An isoleucine lay on a β-strand of the target, a bacterial TsaA-like domain-containing protein, with histidines, threonines and charged residues around it. A 63-residue minibinder was varied against this protein, each mutant being made from the running best and compared with it. Every structure and outcome here came from computation, and nothing was measured at the bench.

Target sequence: MAVTMHPIGTVRTDGAAPPRHWSVSEETGILDIAPEFARGLRDIQPGQHIVVLFHFHDSPGFTSDALVQTPPHKGVPLGVFSICSPRRPNPIGLSVLEVINVVDTHIHVKGVDMLDGTPILDIKPHITG

Starting binder: MKYYYGHKIRKVGDKYKAVIFRSAENKKPEPIVHLLGDTLEEAQRLVRIAIRILKERDAAAAR

Co-folded model of the target and the binder:
Amino acid sequence: MAVTMHPIGTVRTDGAAPPRHWSVSEETGILDIAPEFARGLRDIQPGQHIVVLFHFHDSPGFTSDALVQTPPHKGVPLGVFSICSPRRPNPIGLSVLEVINVVDTHIHVKGVDMLDGTPILDIKPHITG
Amino acid sequence: MKYYYGHKIRKVGDKYKAVIFRSAENKKPEPIVHLLGDTLEEAQRLVRIAIRILKERDAAAAR
């Protein structure tokens, strides 16, 4: 049984250099949310941190060989669910971004680590605690 | 319809405010987007991204 998801929008960036991980990125961008979801954005405010779930749409196909990978910075084999590699059974990414402002259905964000055009699957509040 | 896009950025307090203007040929530019950045570079980046989004949406609507 397949599960089908529909993107709610796309990530837009100036994209001049490869993105750094969201925990260190200072890159700004815009989450361009489809107008039909506008009412869902009503309570997003500047200064909040949001979890953005996205699709690694340029990821190569997954095979069982990728269930264990050796990340370059670690040098030891790790199971795919212990790393953030885009080579995974369902190529879903997660970034935590800071909201700068919300203008219509555009969420202006800082900390972007996705390529321009990346499909957004969902947005959730980042709850720490 | 073909649109032209311009913008202005000014420092206001400790922020940079940008306004994006859009005009149809031979019409007055209208301010359509307001945005903020903490630095000039941030505001400039947001303007570039926003104008690209607007161009894509306006082109799609003209079909």

## Mutant 1: Ile49→Lys

The first swap, Ile49→Lys, put a positive charge on the binder's helix. The starting design had no reliable placement on the target, so the isoleucine's partners were unknown.

Predicted affinity decreased, and the start remained the running best. The mutant could not be placed reliably either, leaving no contacts to explain the result.

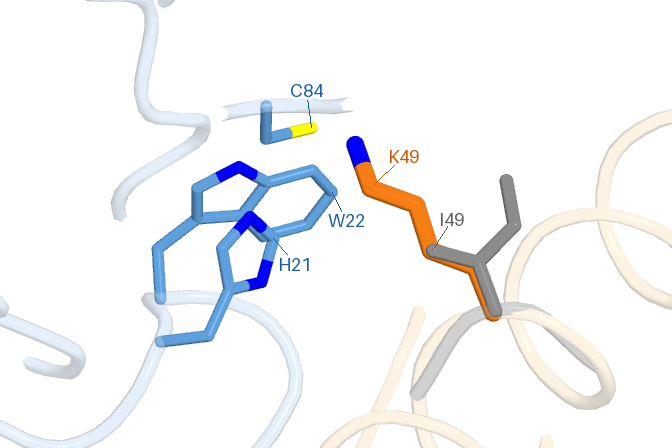
Ile49→Lys near target His21, Trp22 and Cys84, with the old binder laid onto the new pose, the old side chain gray, the new one orange and target residues blue. Here and below, any dashes link polar atoms that lie close in one sampled model; the text follows the consensus of the predictions, so the two can differ.

## Mutant 2: Ala50→Gln

Ala50→Gln replaced a small helix residue, also without assignable contacts, with a longer polar one.

Predicted affinity increased greatly, and this became the running best. The binder now had a defined pose, with Gln50 resting against target Ile30 and His106 and hydrogen bonding to His106 and His108. Glutamine's amide can both donate and accept hydrogen bonds, and it probably anchored the helix to histidines that alanine could not engage.

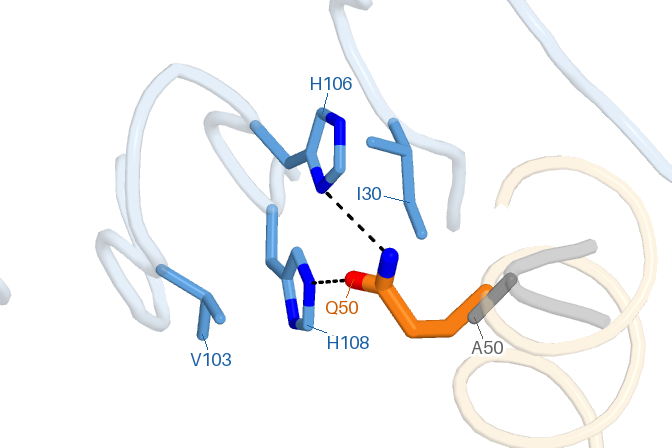
Ala50→Gln with target Ile30, Val103, His106 and His108.

## Mutant 3: Ile49→Glu

In the running best, binder Ile49 lay against target Arg12, Thr13, Asp14 and Ile30. Ile49→Glu made it acidic.

The swap was predicted to be severely damaging and was dropped. No dependable pose remained. Although target Arg12 offered an opposite charge, burying a carboxylate beside Ile30 and Asp14 likely cost more than any pairing could repay.

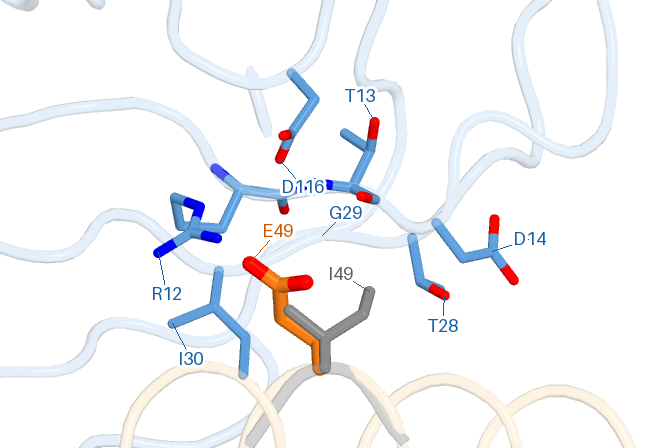
Ile49→Glu, laid onto the earlier pose, with target Arg12, Thr13, Asp14 and Ile30.

## Mutant 4: Ile49→Val and Glu56→Tyr

Ile49→Val shortened the side chain in that same patch, while Glu56→Tyr replaced a helix residue that formed a salt bridge with target Arg12.

The pair scored below the running best. Val49 kept the isoleucine's partners, but Tyr56 made no lasting contact, and binder Arg52 no longer sat near target Arg12. The lost salt bridge was a plausible cause, though looser packing by valine could also have contributed.

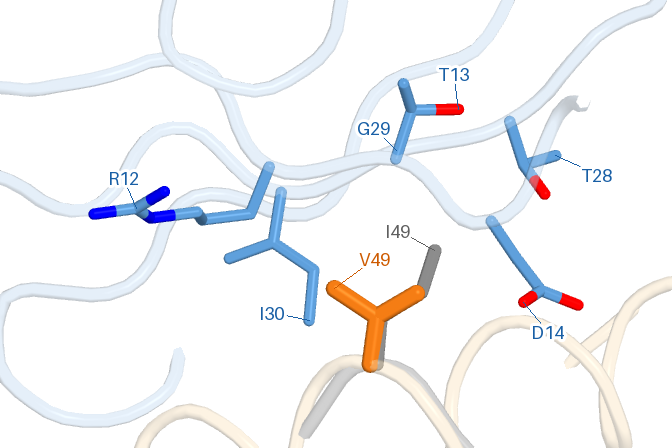
Ile49→Val with target Arg12, Thr13, Asp14 and Ile30.

## Mutant 5: Glu56→Arg

Glu56→Arg, made alone, reversed the charge on the binder's side of the salt bridge to target Arg12.

This mutant was expected to be a weaker binder and was set aside. Arg56 now lay close to target Arg12, while binder Arg52 no longer did. Exchanging an attraction for a repulsion probably accounted for the decline.

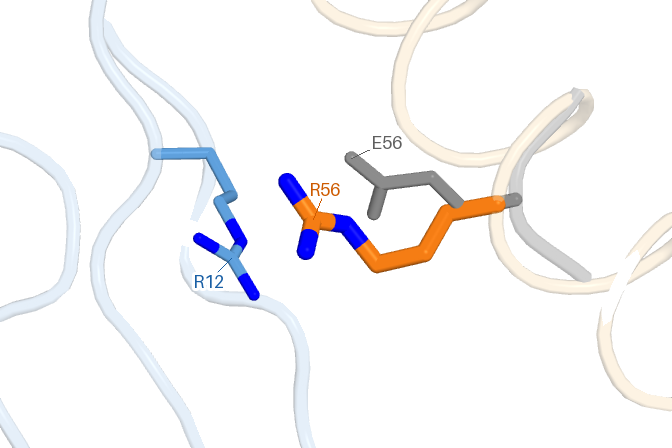
Glu56→Arg with target Arg12.

## Mutant 6: Leu46→His

Leu46→His altered a helix residue that nestled against target Thr28, Ile100 and His108.

Predicted affinity decreased sharply, and the binder could no longer be placed with confidence. A flat, polar imidazole was presumably a poor substitute for leucine's branched hydrocarbon in this partly nonpolar patch.

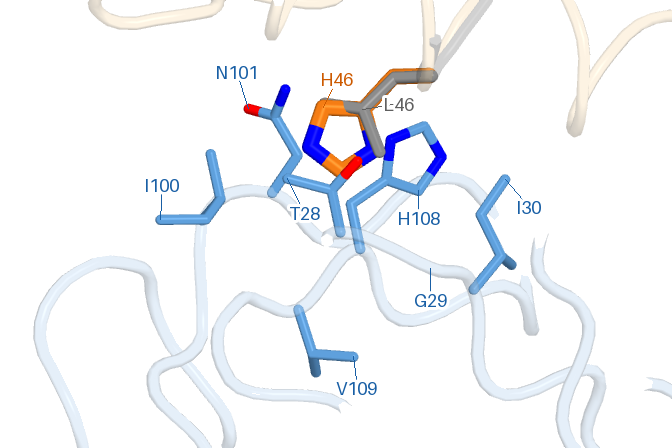
Leu46→His with target Thr28, Ile30, Ile100 and His108.

## Mutant 7: Val33→Ile

On the binder's third strand, Val33 touched target Val103. Val33→Ile enlarged it by one carbon.

The swap was predicted to be tolerated, with no clear gain, so valine stayed. Isoleucine met the same target residue, suggesting that either branched hydrophobic side chain could serve this contact.

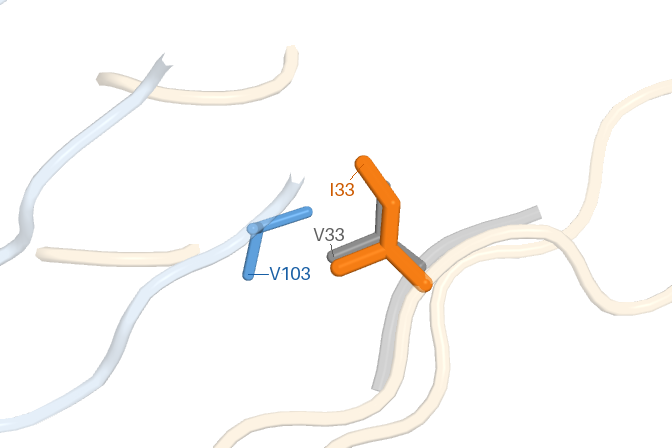
Val33→Ile with target Val103.

## Mutant 8: Ile49→Asp

Ile49→Asp placed a short acid where the binder's isoleucine had covered target Arg12, Thr13, Asp14 and Ile30.

The mutant scored far below the running best. As with glutamate, the pose became uncertain. Both acids probably removed hydrophobic cover from target Ile30 while bringing a negative charge toward Asp14.

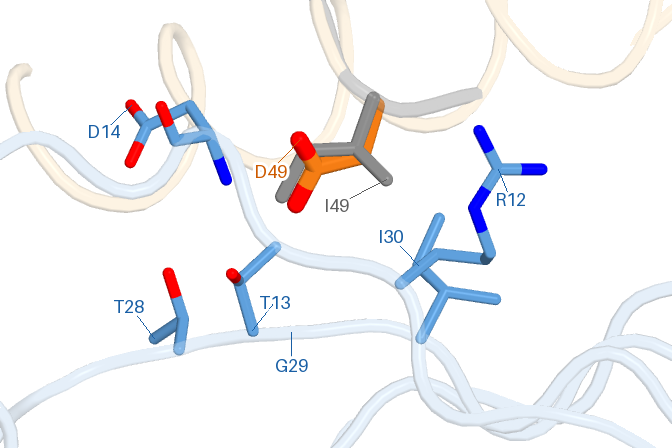
Ile49→Asp, laid onto the earlier pose, with target Arg12, Thr13, Asp14 and Ile30.

## Mutant 9: Val33→Glu and Leu35→Asn

Val33→Glu and Leu35→Asn made two binder strand residues polar. They had leaned on target Val103 and His108, respectively.

Together they were predicted to be highly damaging. Both new side chains only grazed the target, and binder Leu36 lost its backbone hydrogen bond to target Asn101. On the helix, Ile53 left target His106 and Arg57 lost its bond to the target backbone, although Leu46 gained contact with target Gly29. A loosened strand may have shifted the whole binder, but the blame could not be divided between the swaps.

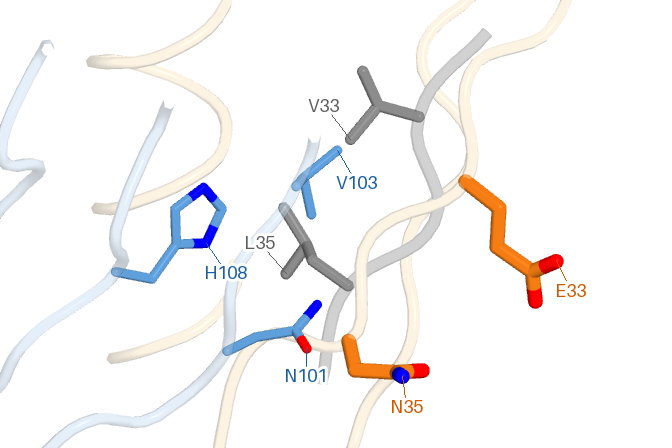
Leu35→Asn and Val33→Glu with target Asn101, Val103 and His108.

## Mutant 10: Leu46→Ser

Leu46→Ser substituted a small hydroxyl side chain for the leucine that met target Thr28, Ile100 and His108.

A much weaker binder was expected. Ser46 merely brushed target Thr28, Ile30 and His108, while binder Arg45 came to rest on Thr28. Taken with the histidine mutant, this suggested that position 46 needed both bulk and nonpolar character.

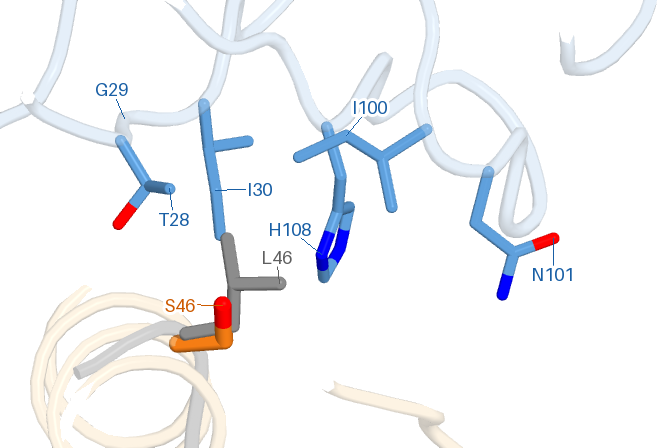
Leu46→Ser with target Thr28, Ile30, Ile100 and His108.

## Mutant 11: Leu36→Gln and Arg57→Thr

Leu36→Gln changed the strand residue with a backbone hydrogen bond to target Asn101. Arg57→Thr removed a helix residue with several target partners: a salt bridge to Asp32, hydrogen bonds to Thr105, His106 and the Ile33 backbone, and packing against His106.

Predicted affinity increased, and both swaps entered the running best. Gln36 preserved the backbone bond, whereas Thr57 had no persistent partner. The contacts did not explain the gain, and neither swap could be credited alone. Even a well-connected residue could evidently be dispensable.

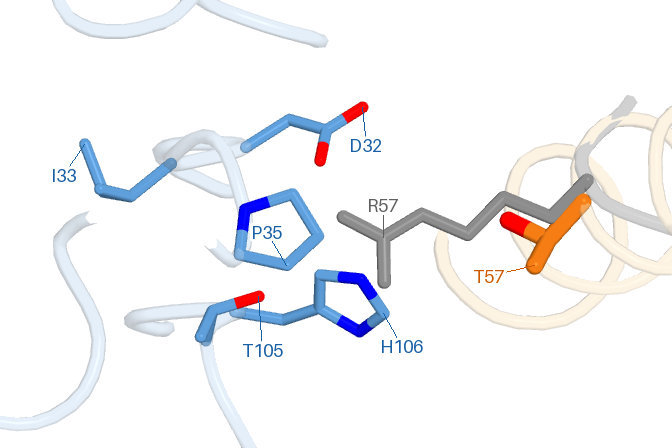
Arg57→Thr with target Asp32, Ile33, Thr105 and His106.

## Mutant 12: Glu41→Lys

Glu41→Lys reversed a charge at a helix position that had no regular contact with the target.

Predicted affinity was essentially unchanged, and glutamate was retained. Lysine found no partner either, probably because the position lay too far from the target for its charge to matter.

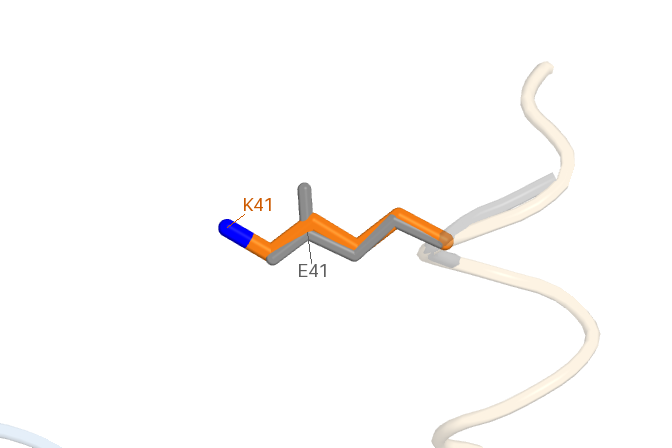
Glu41→Lys, with no target residue near enough to draw.

## Mutant 13: Glu42→Gln

Binder Glu42, on the helix, touched target Thr28 and formed a salt bridge with Lys110. Glu42→Gln removed its charge while preserving its size.

The swap was predicted to be advantageous and was carried forward. Gln42 gave up the salt bridge but lay against both target Thr28 and Ile100. A neutral amide may have been easier to settle beside nonpolar Ile100, and exposed salt bridges often contribute little because water competes for both charges.

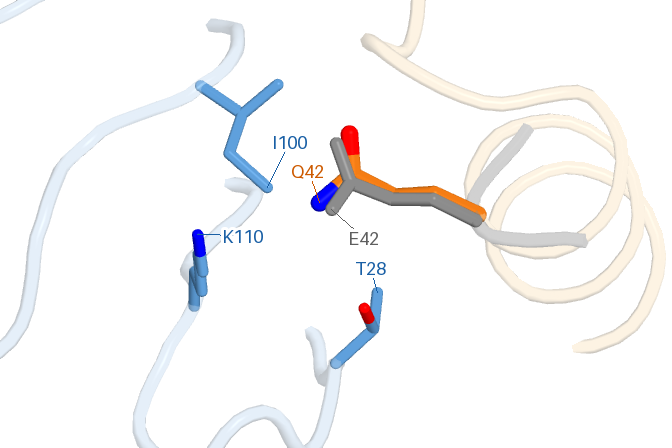
Glu42→Gln with target Thr28, Ile100 and Lys110.

## Mutant 14: Val33→Glu

Val33→Glu was now made alone, at the strand position facing target Val103.

It scored below the running best. Glu33 still touched target Val103 but also approached Asp104, so like-charge repulsion and a poorer hydrophobic match were likely causes. The decline was milder than in mutant 9, hinting that Leu35→Asn had added harm there, although the backgrounds differed.

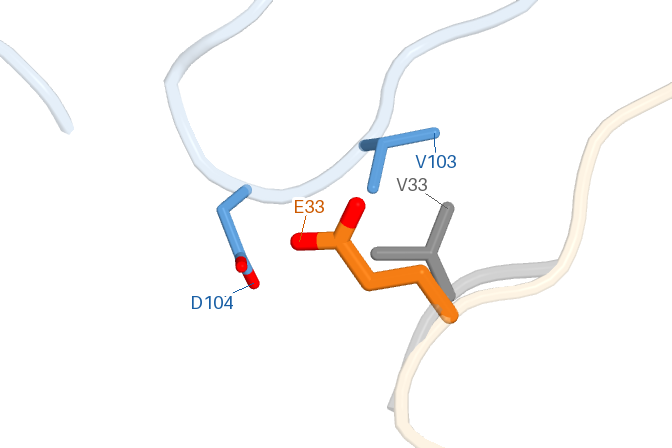
Val33→Glu with target Val103 and Asp104.

## Mutant 15: Leu35→Asn and Ile49→Leu

Leu35→Asn changed the strand's contact with target His108, and Ile49→Leu moved the branch point of the side chain lying on target Arg12, Thr13 and Ile30.

Predicted affinity decreased steeply. Both residues kept their partners, and Leu49 also reached target Gly29. However, binder Gln36 traded its backbone bond with target Asn101 for a hydrogen bond to the Ile100 backbone, and binder Ile53 parted from target Asp32. Both mutants containing Asn35 had lost the Asn101 bond, suggesting a disturbed strand, though Leu49 may have shared responsibility.

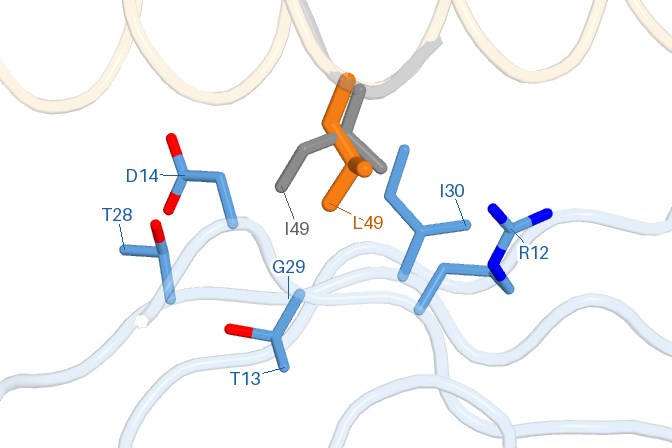
Ile49→Leu with target Arg12, Thr13, Gly29 and Ile30.

## Mutant 16: Gln36→Ala

Gln36→Ala trimmed the binder residue that made the backbone hydrogen bond to target Asn101.

The mutant scored about level with the running best, which kept its glutamine. Ala36 made the same bond, consistent with a contact that relied on the main chain and asked little of the side chain.

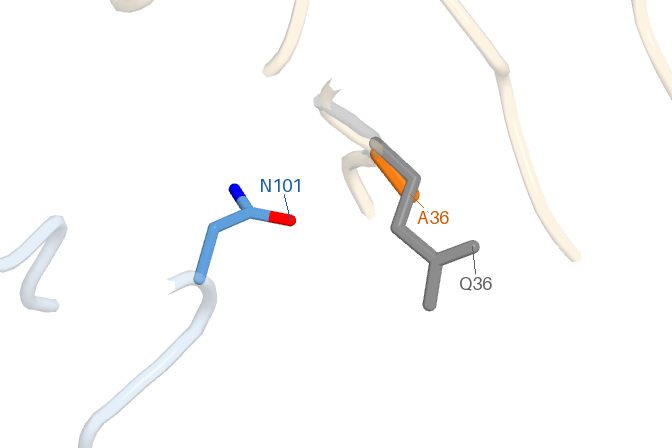
Gln36→Ala with target Asn101.

## Mutant 17: Ile49→Ser and Glu56→Tyr

Ile49→Ser shrank the residue covering target Arg12, Thr13 and Ile30, and Glu56→Tyr again replaced the binder's salt-bridge partner for Arg12.

The combination was predicted to be very damaging. Ser49 reached only target Ile30, and Tyr56 had no stable contact. The drop exceeded that of mutant 4, which paired the same tyrosine with valine. Despite the different backgrounds, this pointed to a need for hydrophobic bulk at position 49.

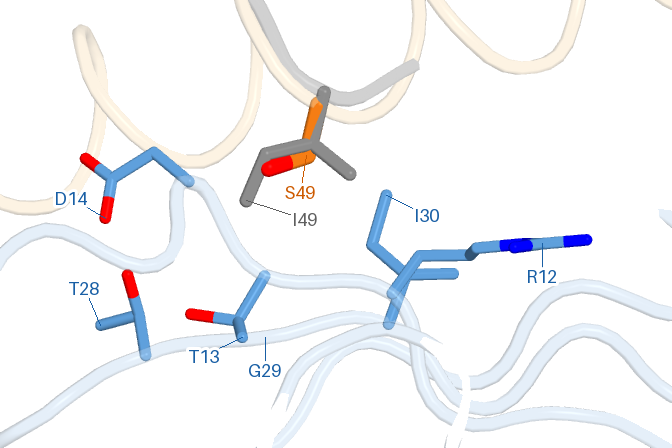
Ile49→Ser with target Arg12, Thr13, Asp14 and Ile30.

## Mutant 18: Glu41→Arg and Ala60→Glu

Glu41→Arg and Ala60→Glu altered charges toward opposite ends of the binder's helix, where neither residue consistently touched the target.

Predicted affinity held about steady, and neither swap was kept. Both new side chains stayed clear of the interface, which probably explained their lack of effect.

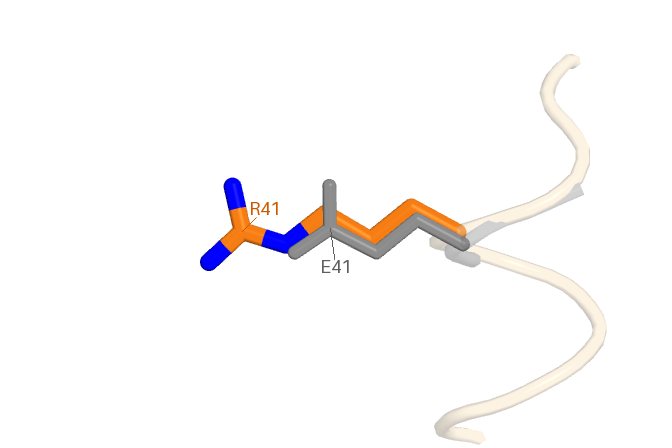
Glu41→Arg in the double mutant, with no target residue close enough to show.

## Mutant 19: Glu41→Arg

Glu41→Arg was then made by itself, again replacing a glutamate without a target partner.

It was predicted to be tolerated but brought no advantage, so the running best stood. Arg41 also lacked a partner, and its neutral result made it unlikely that two opposing effects had cancelled in the previous mutant.

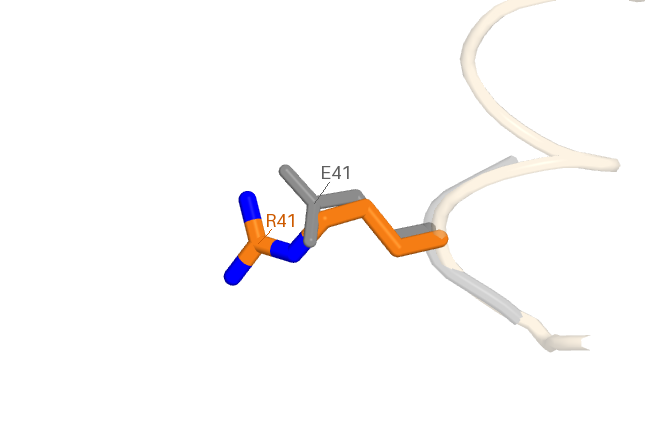
Glu41→Arg alone, with no target residue within drawing range.

## The final design

The best design overall carried Ala50→Gln, Leu36→Gln, Arg57→Thr and Glu42→Gln. It was expected to be a far stronger binder than the start, and its interface was modelled with confidence.

Final binder: MKYYYGHKIRKVGDKYKAVIFRSAENKKPEPIVHLQGDTLEQAQRLVRIQIRILKETDAAAAR

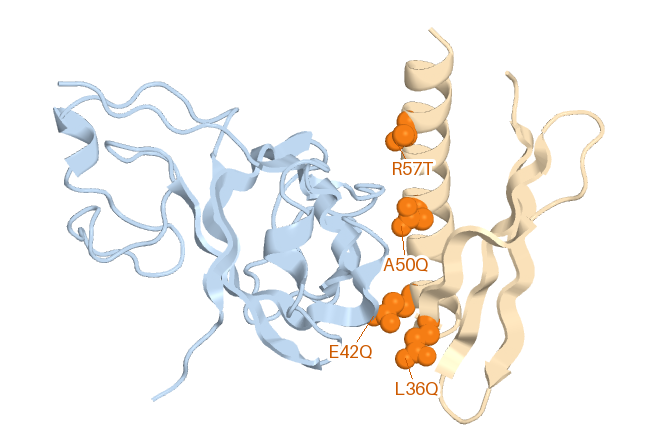
The final complex, with the target pale blue, the binder pale orange and the side chains that differ from the start as orange spheres.

## What the target wanted from a binder

The predictions favored a helix with a hydrophobic center over target Ile30, built from binder Leu46, Ile49 and Ile53, the last of which was never varied. Beside it, they favored glutamine at position 50, hydrogen bonding to target His106 and His108, and glutamine over glutamate at 42, next to target Thr28 and Ile100.

At the rim, an acid at binder position 56 suited target Arg12. Binder Arg45 formed salt bridges with target Asp14 and Glu27, Arg48 with target Asp14, and Arg52 with target Asp116, though their value went untested. On the binder's strand, the predictions favored hydrophobic residues at 33 and 35, facing target Val103 and His108, along with the backbone bond from 36 to target Asn101.

Binder positions 36, 41 and 60 appeared permissive, and arginine was unnecessary at 57. The changes to avoid were polar residues at 46, charged or small polar residues at 49, a positive charge at 56, an acid at 33 and, probably, asparagine at 35.